# Designing a nanobody against an HNH endonuclease

The target is an HNH endonuclease, or possibly one domain of it: MAQRKGGFDWIRSNYGVPAKRGMRVIFDGRPGRIVSVDGQYLMLHLDGDPWDWRTRVHPTWRMEYLP

Here is the starting nanobody, numbered sequentially along its chain, as is the target: QVQLQESGGGLVQAGGSLTLSCAVSGLIFSIEYIGWFRQAPGKEREFVAAIRWSDDKTYYTDSVKGRFTISRDNAKNTVFLQMNSLKPEDTAVYYCAALRKYSPYSSLRPKDWDYWGQGTQVTVSS

The two are predicted to dock like this:
């Protein structure tokens, strides 16, 4: 059965990525953290951006998930 | 399609103020953010401030926070950048830009923004 979009559980199961809140990532060469989910997208805070800016990204596009 | 036209640039003494305007037209419903960027001679274009179209939430780069204010007039589809306490290092060409709702990602890198004005020169003399 199809799961409803939203939440980290849906992101992990639908895209096969280890995304979770607070996880360090590299997006298109830019380091940052996963802050939240917006539907099928992850919301990141990239290092150097204003504290409250969120970069919306697709979980499988140019993303490196860091241990 | 979105068109952006800046105005209000000029020459001002340090400590002075200027207000930049950005007239926004075209497919306005497709816009998620309007922002200001600037480019000083020999430097890369950099983010200055942005406003979210849906609820007017604002964002600022650290070097302008407390001195610059971004706002808009919904009736006229115009975005403003009020620049107070200007410094010589604020000298740059200022660009208005738009980031559309359907972008597969949103970021503050200039290359990720969809539409751009032609720019307006701000010169701050010491």

Every structure here is computed, and every effect on binding is a model's judgement of the predicted interface rather than a measurement.

## Step 1: Ser106Thr

We begin in the nanobody's CDR3 with Ser106Thr, and predicted binding is stronger. The serine hydrogen-bonds to the target's Thr55 and to the backbone of Arg56, both in a strand. Threonine keeps these bonds, adds one to the backbone of the target's Arg54, and rests against Arg56.

Its extra methyl group probably improves the fit while preserving the hydroxyl. Elsewhere, the nanobody's Lys111 loses its salt bridge to the target's Asp28 and moves away from the like charge of Arg62. This design becomes the template, the best so far, on which we make the next replacement.

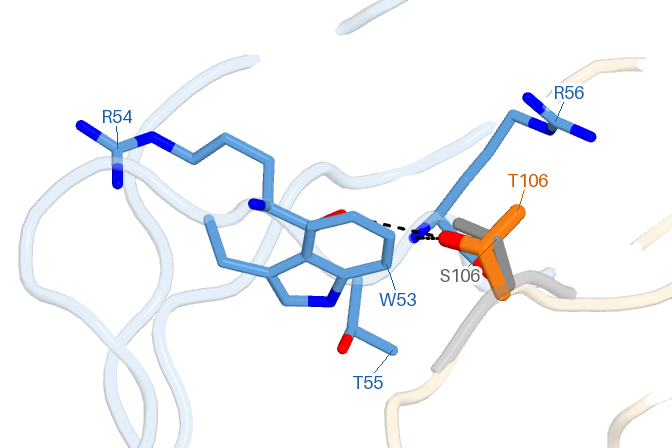
Ser106Thr beside the target's Trp53, Arg54, Thr55 and Arg56, with the old side chain gray, the new one orange and the target's residues blue. Dashes in these pictures mark polar contacts in a single prediction; only those that persist from model to model count as bonds in the text.

## Step 2: Tyr102Phe+Pro104Val+Tyr105Asn

With Tyr102Phe+Pro104Val+Tyr105Asn, all in CDR3, predicted affinity increases. Position 102 only grazes the target's Arg56, before and after. Pro104 brushes the target's Tyr41, Arg56, Val57 and His58, whereas valine brushes just Arg56. Tyr105 lies against the target's Phe27, Val57 and Trp61, and asparagine keeps only Phe27.

Meanwhile, the backbone of our Thr106 switches its hydrogen bond from the target's Thr55 to Trp53, and our Lys111 is back near the target's Arg62. The shrinking contacts don't explain the gain, and we cannot credit any one replacement. All three enter the template.

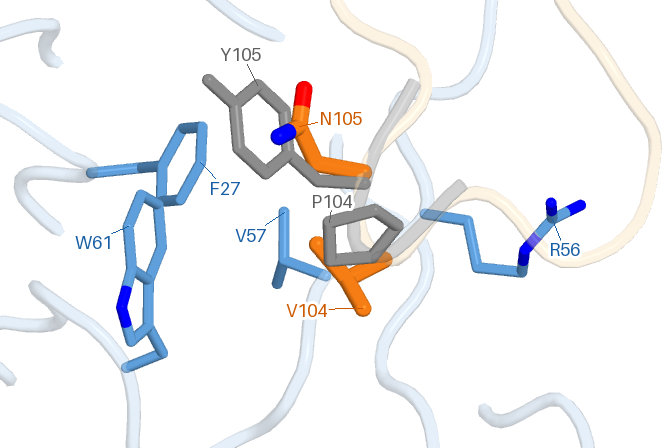
Tyr105Asn and Pro104Val, with the target's Phe27, Arg56, Val57 and Trp61.

## Step 3: Tyr33Phe

Now to CDR1, where Tyr33Phe leaves predicted binding about the same. Either ring sits against Trp53, in a loop of the target. That suggests the ring makes the useful contact and the hydroxyl adds little. The template keeps Tyr33.

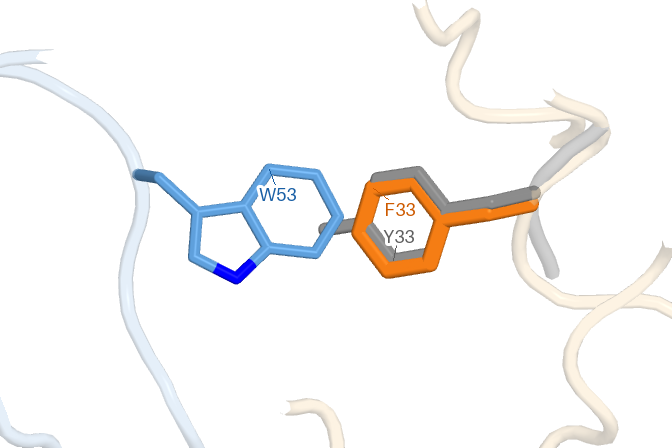
Tyr33Phe next to the target's Trp53.

## Step 4: Tyr33His+Ser103Asn+Leu108Phe

Next is Tyr33His+Ser103Asn+Leu108Phe, and the modelled interaction gets far weaker. The variant cannot be placed reliably on the target, so we have only the old contacts to reason from.

In the template, Tyr33 meets the target's Trp53, Ser103 has no stable partner, and Leu108, in CDR3, nestles against the target's Asp49, Pro50 and Trp53. Two of the replacements thus disturb the same tryptophan's surroundings, which may be the trouble, though we cannot separate their effects. None is kept.

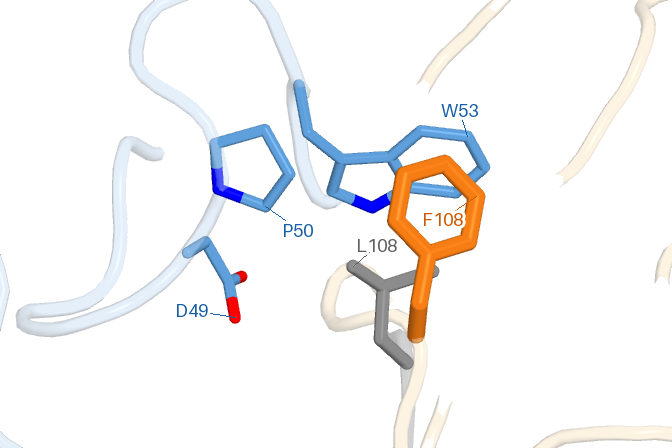
Leu108Phe, with the variant laid onto the template's pose, near the target's Asp49, Pro50 and Trp53.

## Step 5: Tyr59His

In CDR2, Tyr59His comes out behind in the prediction. Like tyrosine, histidine lies against the target's Asp52 and Trp53, and it adds a hydrogen bond to Asp52. Other contacts appear too: our Leu99 meets the target's Trp53, our Val104 its Tyr41, and our Asn105 bonds backbone to backbone with its Arg56.

So extra contacts need not improve a prediction, and these don't account for the decline. Perhaps tyrosine's larger, less polar ring covers this loop better. Tyr59 stays.

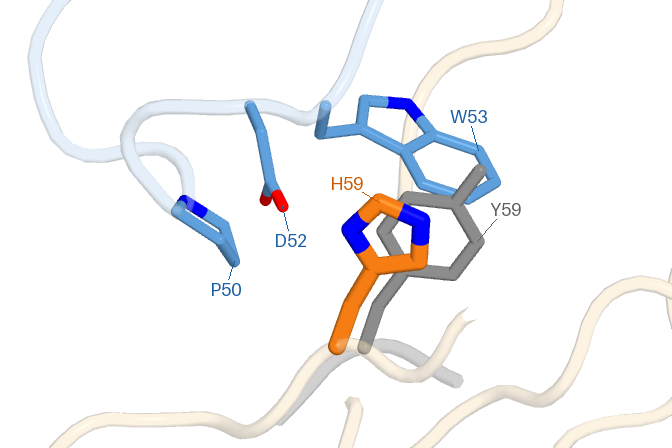
Tyr59His with the target's Pro50, Asp52 and Trp53.

## Step 6: Ser103Tyr+Thr106Leu+Lys111Trp

Back in CDR3, Ser103Tyr+Thr106Leu+Lys111Trp is predicted to bind far more weakly, and no dependable complex emerges. Leucine lacks the hydroxyl with which our Thr106 reaches the target's backbone at Arg54 and Arg56. Tryptophan cannot make the salt bridge to the target's Asp28 that our Lys111 has regained in the current template.

All three new side chains are also bulkier. Crowding and lost polar contacts are both plausible causes, and we keep the template.

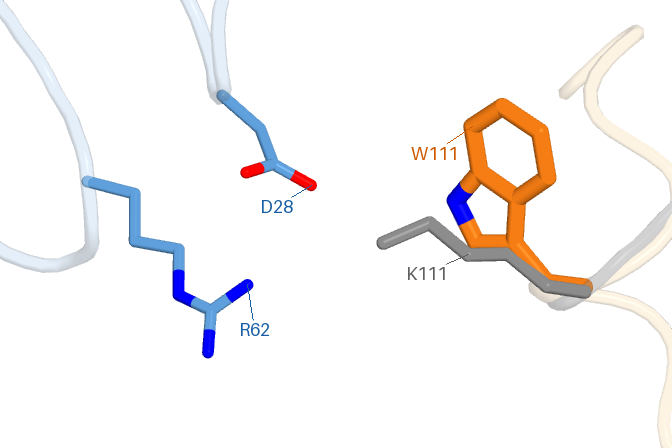
Lys111Trp, with the variant overlaid on the template's pose, beside the target's Asp28 and Arg62.

## Step 7: Ser103Asp+Thr106Tyr+Leu108Tyr

For Ser103Asp+Thr106Tyr+Leu108Tyr, predicted affinity decreases sharply. The model finds no convincing way to seat this nanobody.

Our Thr106 lies close along the target's strand, and our Leu108 close against the loop before it. Large rings may simply not fit in those places. The aspartate also adds a charge at a position with no steady partner. We cannot apportion the loss, and all three are dropped.

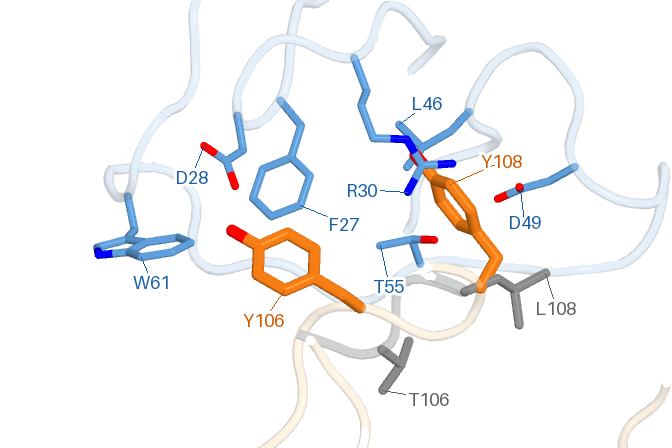
Thr106Tyr and Leu108Tyr, superimposed on the template's pose, among the target's Phe27, Asp28, Arg30, Leu46, Asp49, Thr55 and Trp61.

## Step 8: Arg109Tyr

With Arg109Tyr, also in CDR3, the modelled interaction is essentially unchanged. The arginine has mixed surroundings. It forms a salt bridge with the target's Asp28 and a hydrogen bond to that residue's backbone, but it also presses against the target's positively charged Arg30.

Tyrosine keeps the contact with Arg30 and gives up both the attraction and the repulsion, while our Asp112 comes near the like-charged Asp28. The gains and losses may roughly cancel. The template retains Arg109.

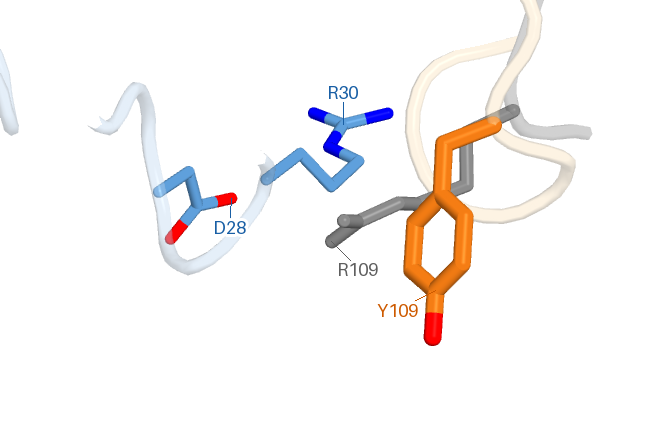
Arg109Tyr facing the target's Asp28 and Arg30.

## Step 9: Leu108Val

Here we make Leu108Val alone, and predicted binding is much weaker. Valine still touches the target's Trp53 but no longer reaches Asp49 or Pro50. Our Val104 gains contact with the target's Tyr41, and our Asn105 a backbone hydrogen bond with its Arg56, evidently without making up the loss.

Both side chains are hydrophobic, and valine is only one carbon smaller. The likely lesson is that this loop calls for leucine's particular reach and shape. Leu108 remains.

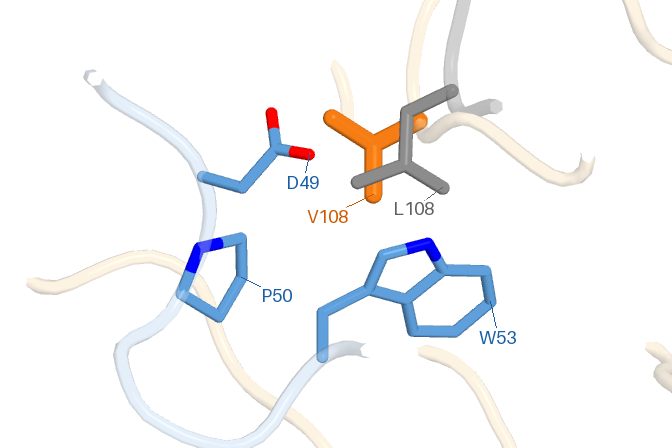
Leu108Val against the target's Asp49, Pro50 and Trp53.

## Step 10: Arg109His

Arg109His comes out ahead in the prediction. The salt bridge and hydrogen bond to the target's Asp28 disappear, and histidine makes only glancing contact with its Arg30. Our Asp112 again ends up near the target's Asp28.

A mostly neutral side chain should ease the repulsion from Arg30. But tyrosine removes the charge too, without a gain, so histidine's smaller size may also matter. The contacts don't settle it. His109 joins the template.

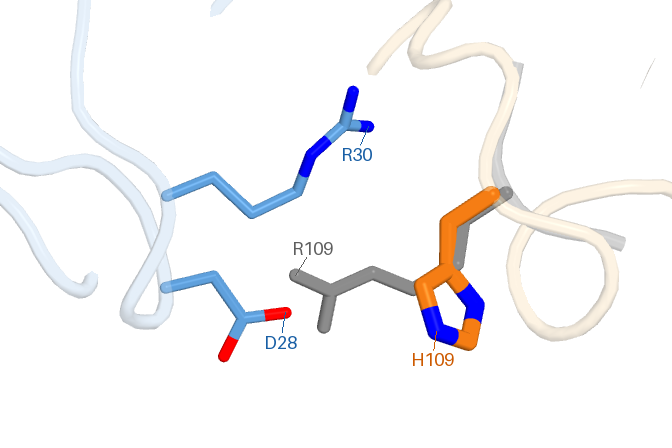
Arg109His alongside the target's Asp28 and Arg30.

## Step 11: Glu32Asp+Val104Gln+Thr106Val

With Glu32Asp+Val104Gln+Thr106Val, predicted affinity holds about level. In CDR1, the shorter aspartate loses Glu32's salt bridge to the target's Arg56. Gln104 skims the target's Tyr41, Arg56, Val57, His58 and Trp61. Val106 rests against the target's Trp53 and Arg56 and keeps the backbone pairing with Arg56, but loses threonine's other hydrogen bonds.

Our Asn105 also gains contact with the target's Trp61, and our Ser107 with its Thr55. Valine has nearly threonine's shape, so shape may count for much at 106, although compensation among the replacements is possible. The template is unchanged.

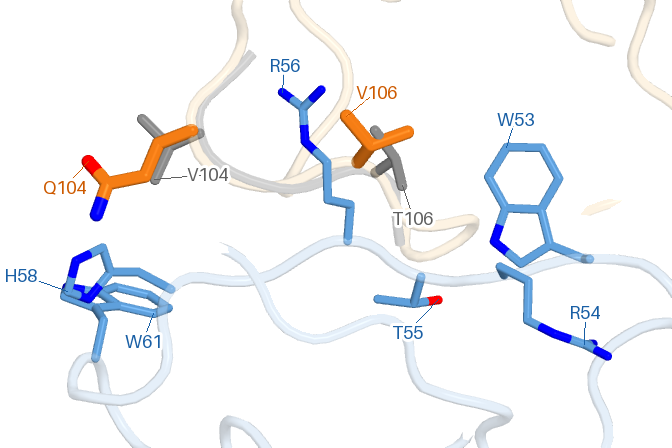
Thr106Val and Val104Gln, with the target's Trp53, Arg54, Thr55, Arg56, His58 and Trp61.

## Step 12: Leu108Tyr

On its own, Leu108Tyr is predicted to bind much more weakly. The model gives no trustworthy placement, so we cannot inspect new contacts.

Leucine's site against the target's Asp49, Pro50 and Trp53 now appears to reject a larger side chain as well as a smaller one, which suggests a close steric fit. This replacement could by itself account for the loss in step 7. We keep leucine.

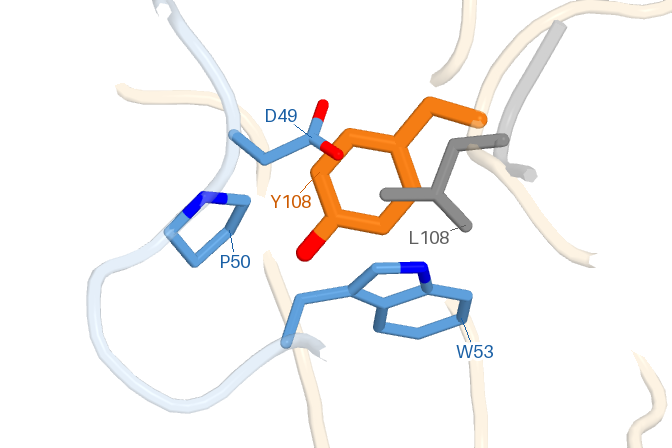
Leu108Tyr near the target's Asp49, Pro50 and Trp53.

## Step 13: Ser103Leu+Ser107Asp+Leu108Ser

After Ser103Leu+Ser107Asp+Leu108Ser, the modelled interaction gets far weaker, and the nanobody's position on the target is uncertain. Serine at 108 is small and polar, a poor substitute for leucine's hydrophobic surface. At 107, a charge replaces a serine that lightly touches the target's Phe27, Arg30, Trp53 and Thr55.

Given the single replacements at 108, that position is the leading suspect, but the other two may contribute. None goes forward.

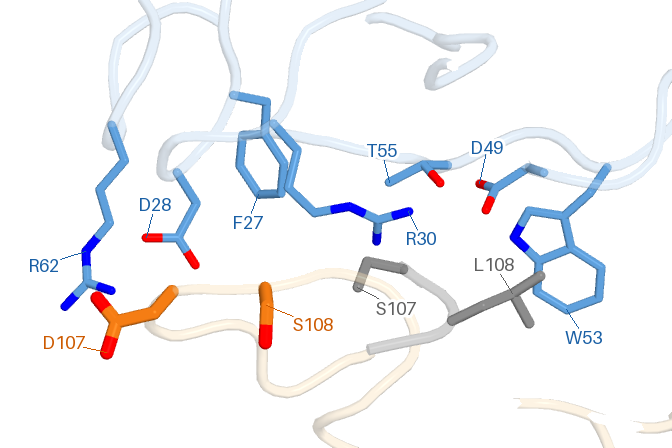
Leu108Ser and Ser107Asp, laid onto the template's pose, with the target's Phe27, Asp28, Arg30, Asp49, Trp53, Thr55 and Arg62.

## Step 14: Asn105Tyr+Leu108Ile+Lys111Arg

The combination Asn105Tyr+Leu108Ile+Lys111Arg comes out far behind in the prediction. Tyr105 recovers its original contacts with the target's Phe27, Val57 and Trp61, and the backbone bond of our Thr106 swings from the target's Trp53 back to Thr55. Ile108 touches the target's Asp49 and Trp53 but misses Pro50. Arg111 has no lasting contact, so the salt bridge to the target's Asp28 is gone.

Isoleucine branches near the backbone, as valine does, and both lose the target's Pro50. That fits a need for leucine's shape, though this step doesn't isolate it. The template stands.

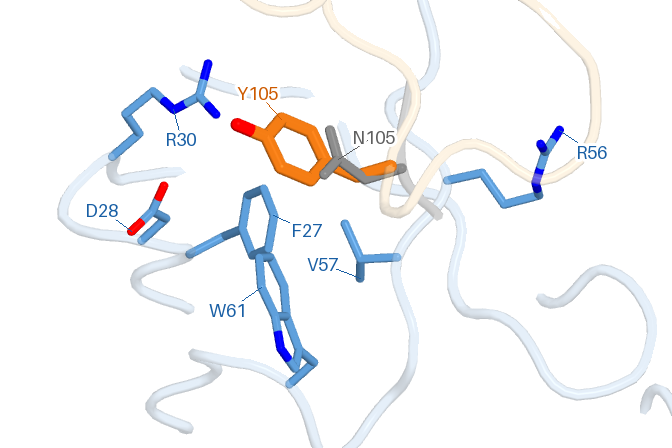
Asn105Tyr with the target's Phe27, Asp28, Arg30, Arg56, Val57 and Trp61.

## Step 15: Glu32Trp+Asn105Val+Thr106Gln

With Glu32Trp+Asn105Val+Thr106Gln, predicted affinity decreases. Trp32 finds no steady partner, and the salt bridge to the target's Arg56 is lost. Val105 touches the target's Trp61 as well as Phe27, and our Ser107 meets its Thr55. Gln106 still lies against the target's Arg56 and pairs with its backbone, but drops threonine's other hydrogen bonds.

Step 11 gives up similar bonds at no net cost, so the shapes of the new side chains may be the difference. We set all three aside.

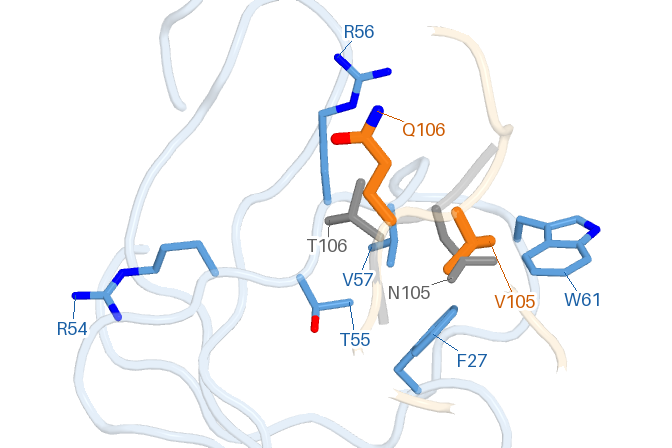
Thr106Gln and Asn105Val among the target's Phe27, Arg54, Thr55, Arg56, Val57 and Trp61.

## Step 16: Thr106Asn

Predicted binding is weaker with Thr106Asn. Asparagine keeps the hydrogen bond to the target's Trp53 and the side-chain bond to the backbone of Arg56. However, it leans on the target's Thr55 instead of Arg56, and loses both the bond to Arg54 and the backbone pairing with Arg56. Our Glu32 loses its salt bridge as well.

Being polar is apparently not enough here. Threonine's compact, branched shape probably holds CDR3 better against the strand, and it stays.

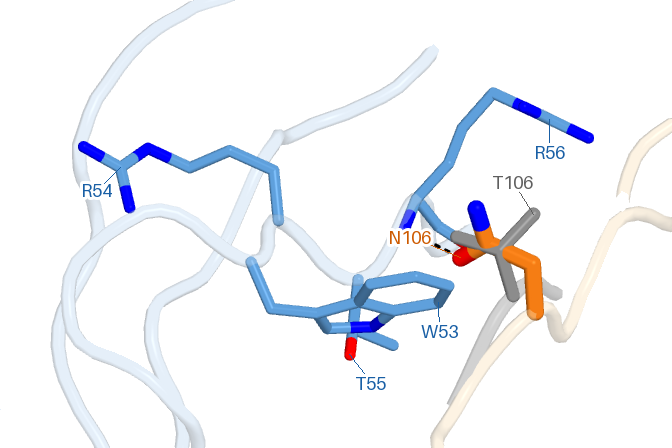
Thr106Asn along the target's Trp53, Arg54, Thr55 and Arg56.

## Step 17: Glu32Trp

When Glu32Trp is made alone, the modelled interaction gets weaker. Tryptophan lies against the target's Arg56, where glutamate forms a salt bridge.

Aromatic rings can pair well with arginine, but here the opposite charge seems the better partner. This may explain part of the decline in step 15. Glu32 is retained.

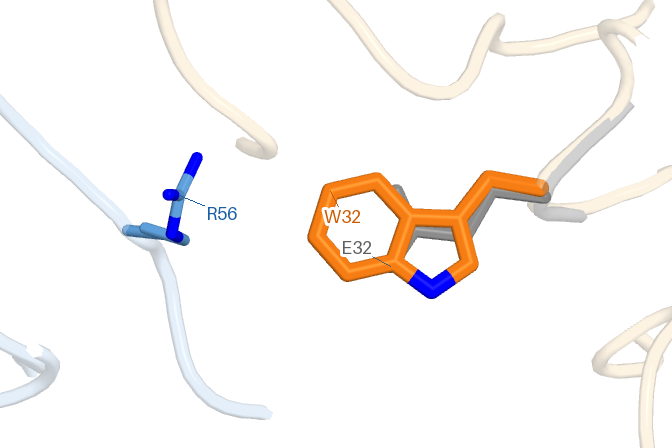
Glu32Trp beside the target's Arg56.

## Step 18: Tyr59Arg

The Tyr59Arg variant is predicted to bind more weakly. Arginine keeps contact with the target's Asp52 and Trp53, and adds a salt bridge and a hydrogen bond to Asp52. Our Ala50 also meets the target's Trp53. But our Lys57 loses its own salt bridge to Asp52, so one ion pair merely replaces another.

As with histidine, new polar bonds bring no benefit, which suggests that tyrosine's broad ring is what suits this site. We keep Tyr59.

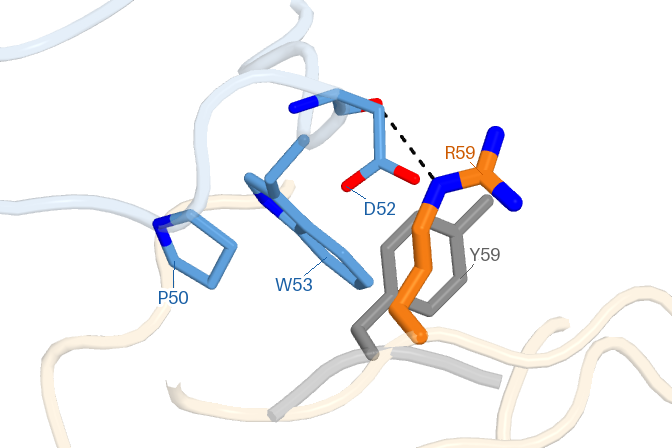
Tyr59Arg with the target's Pro50, Asp52 and Trp53.

## The final design

The best design is the template from step 10, carrying Tyr102Phe+Pro104Val+Tyr105Asn+Thr106 and His109, the last two from Ser106Thr and Arg109His. All the changes lie in CDR3. It is predicted to bind far more tightly than the starting nanobody, and the model is confident about its interface.

Its sequence is: QVQLQESGGGLVQAGGSLTLSCAVSGLIFSIEYIGWFRQAPGKEREFVAAIRWSDDKTYYTDSVKGRFTISRDNAKNTVFLQMNSLKPEDTAVYYCAALRKFSVNTSLHPKDWDYWGQGTQVTVSS

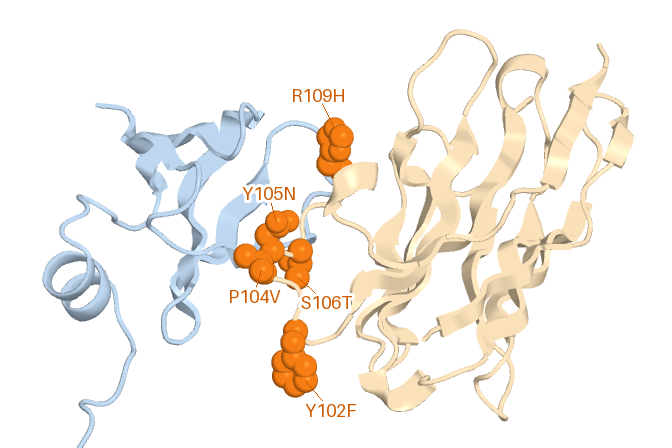
The whole final complex, with the target pale blue, the nanobody pale orange and the side chains that differ from the start as orange spheres.

## What this target wants

The predictions favor a close fit to the target's loop from Asp49 to Trp53. Leucine at the nanobody's position 108 is the clearest preference, since every variant that changes it falls far behind. Around it, our framework Phe47 meets the target's Pro50, and our Tyr33 and Tyr59 meet its Trp53. Phenylalanine serves equally at 33, while tyrosine does better than histidine or arginine at 59.

Along the target's Arg54 to Arg56, the predictions favor a small, branched side chain at our position 106, with threonine the best supported. Our Asn105 rests against the target's Phe27, although its benefit is never separated from the replacements at 102 and 104.

Salt bridges run from our Glu32, Lys57 and Lys111 to the target's Arg56, Asp52 and Asp28, respectively. At our position 109, beside the target's Arg30, histidine is favored over arginine even at the cost of a salt bridge.

The predictions argue against reshaping Leu108, putting a bulky or amide side chain at 106, replacing Glu32 with tryptophan, or trading the ring of Tyr59 for extra polar bonds.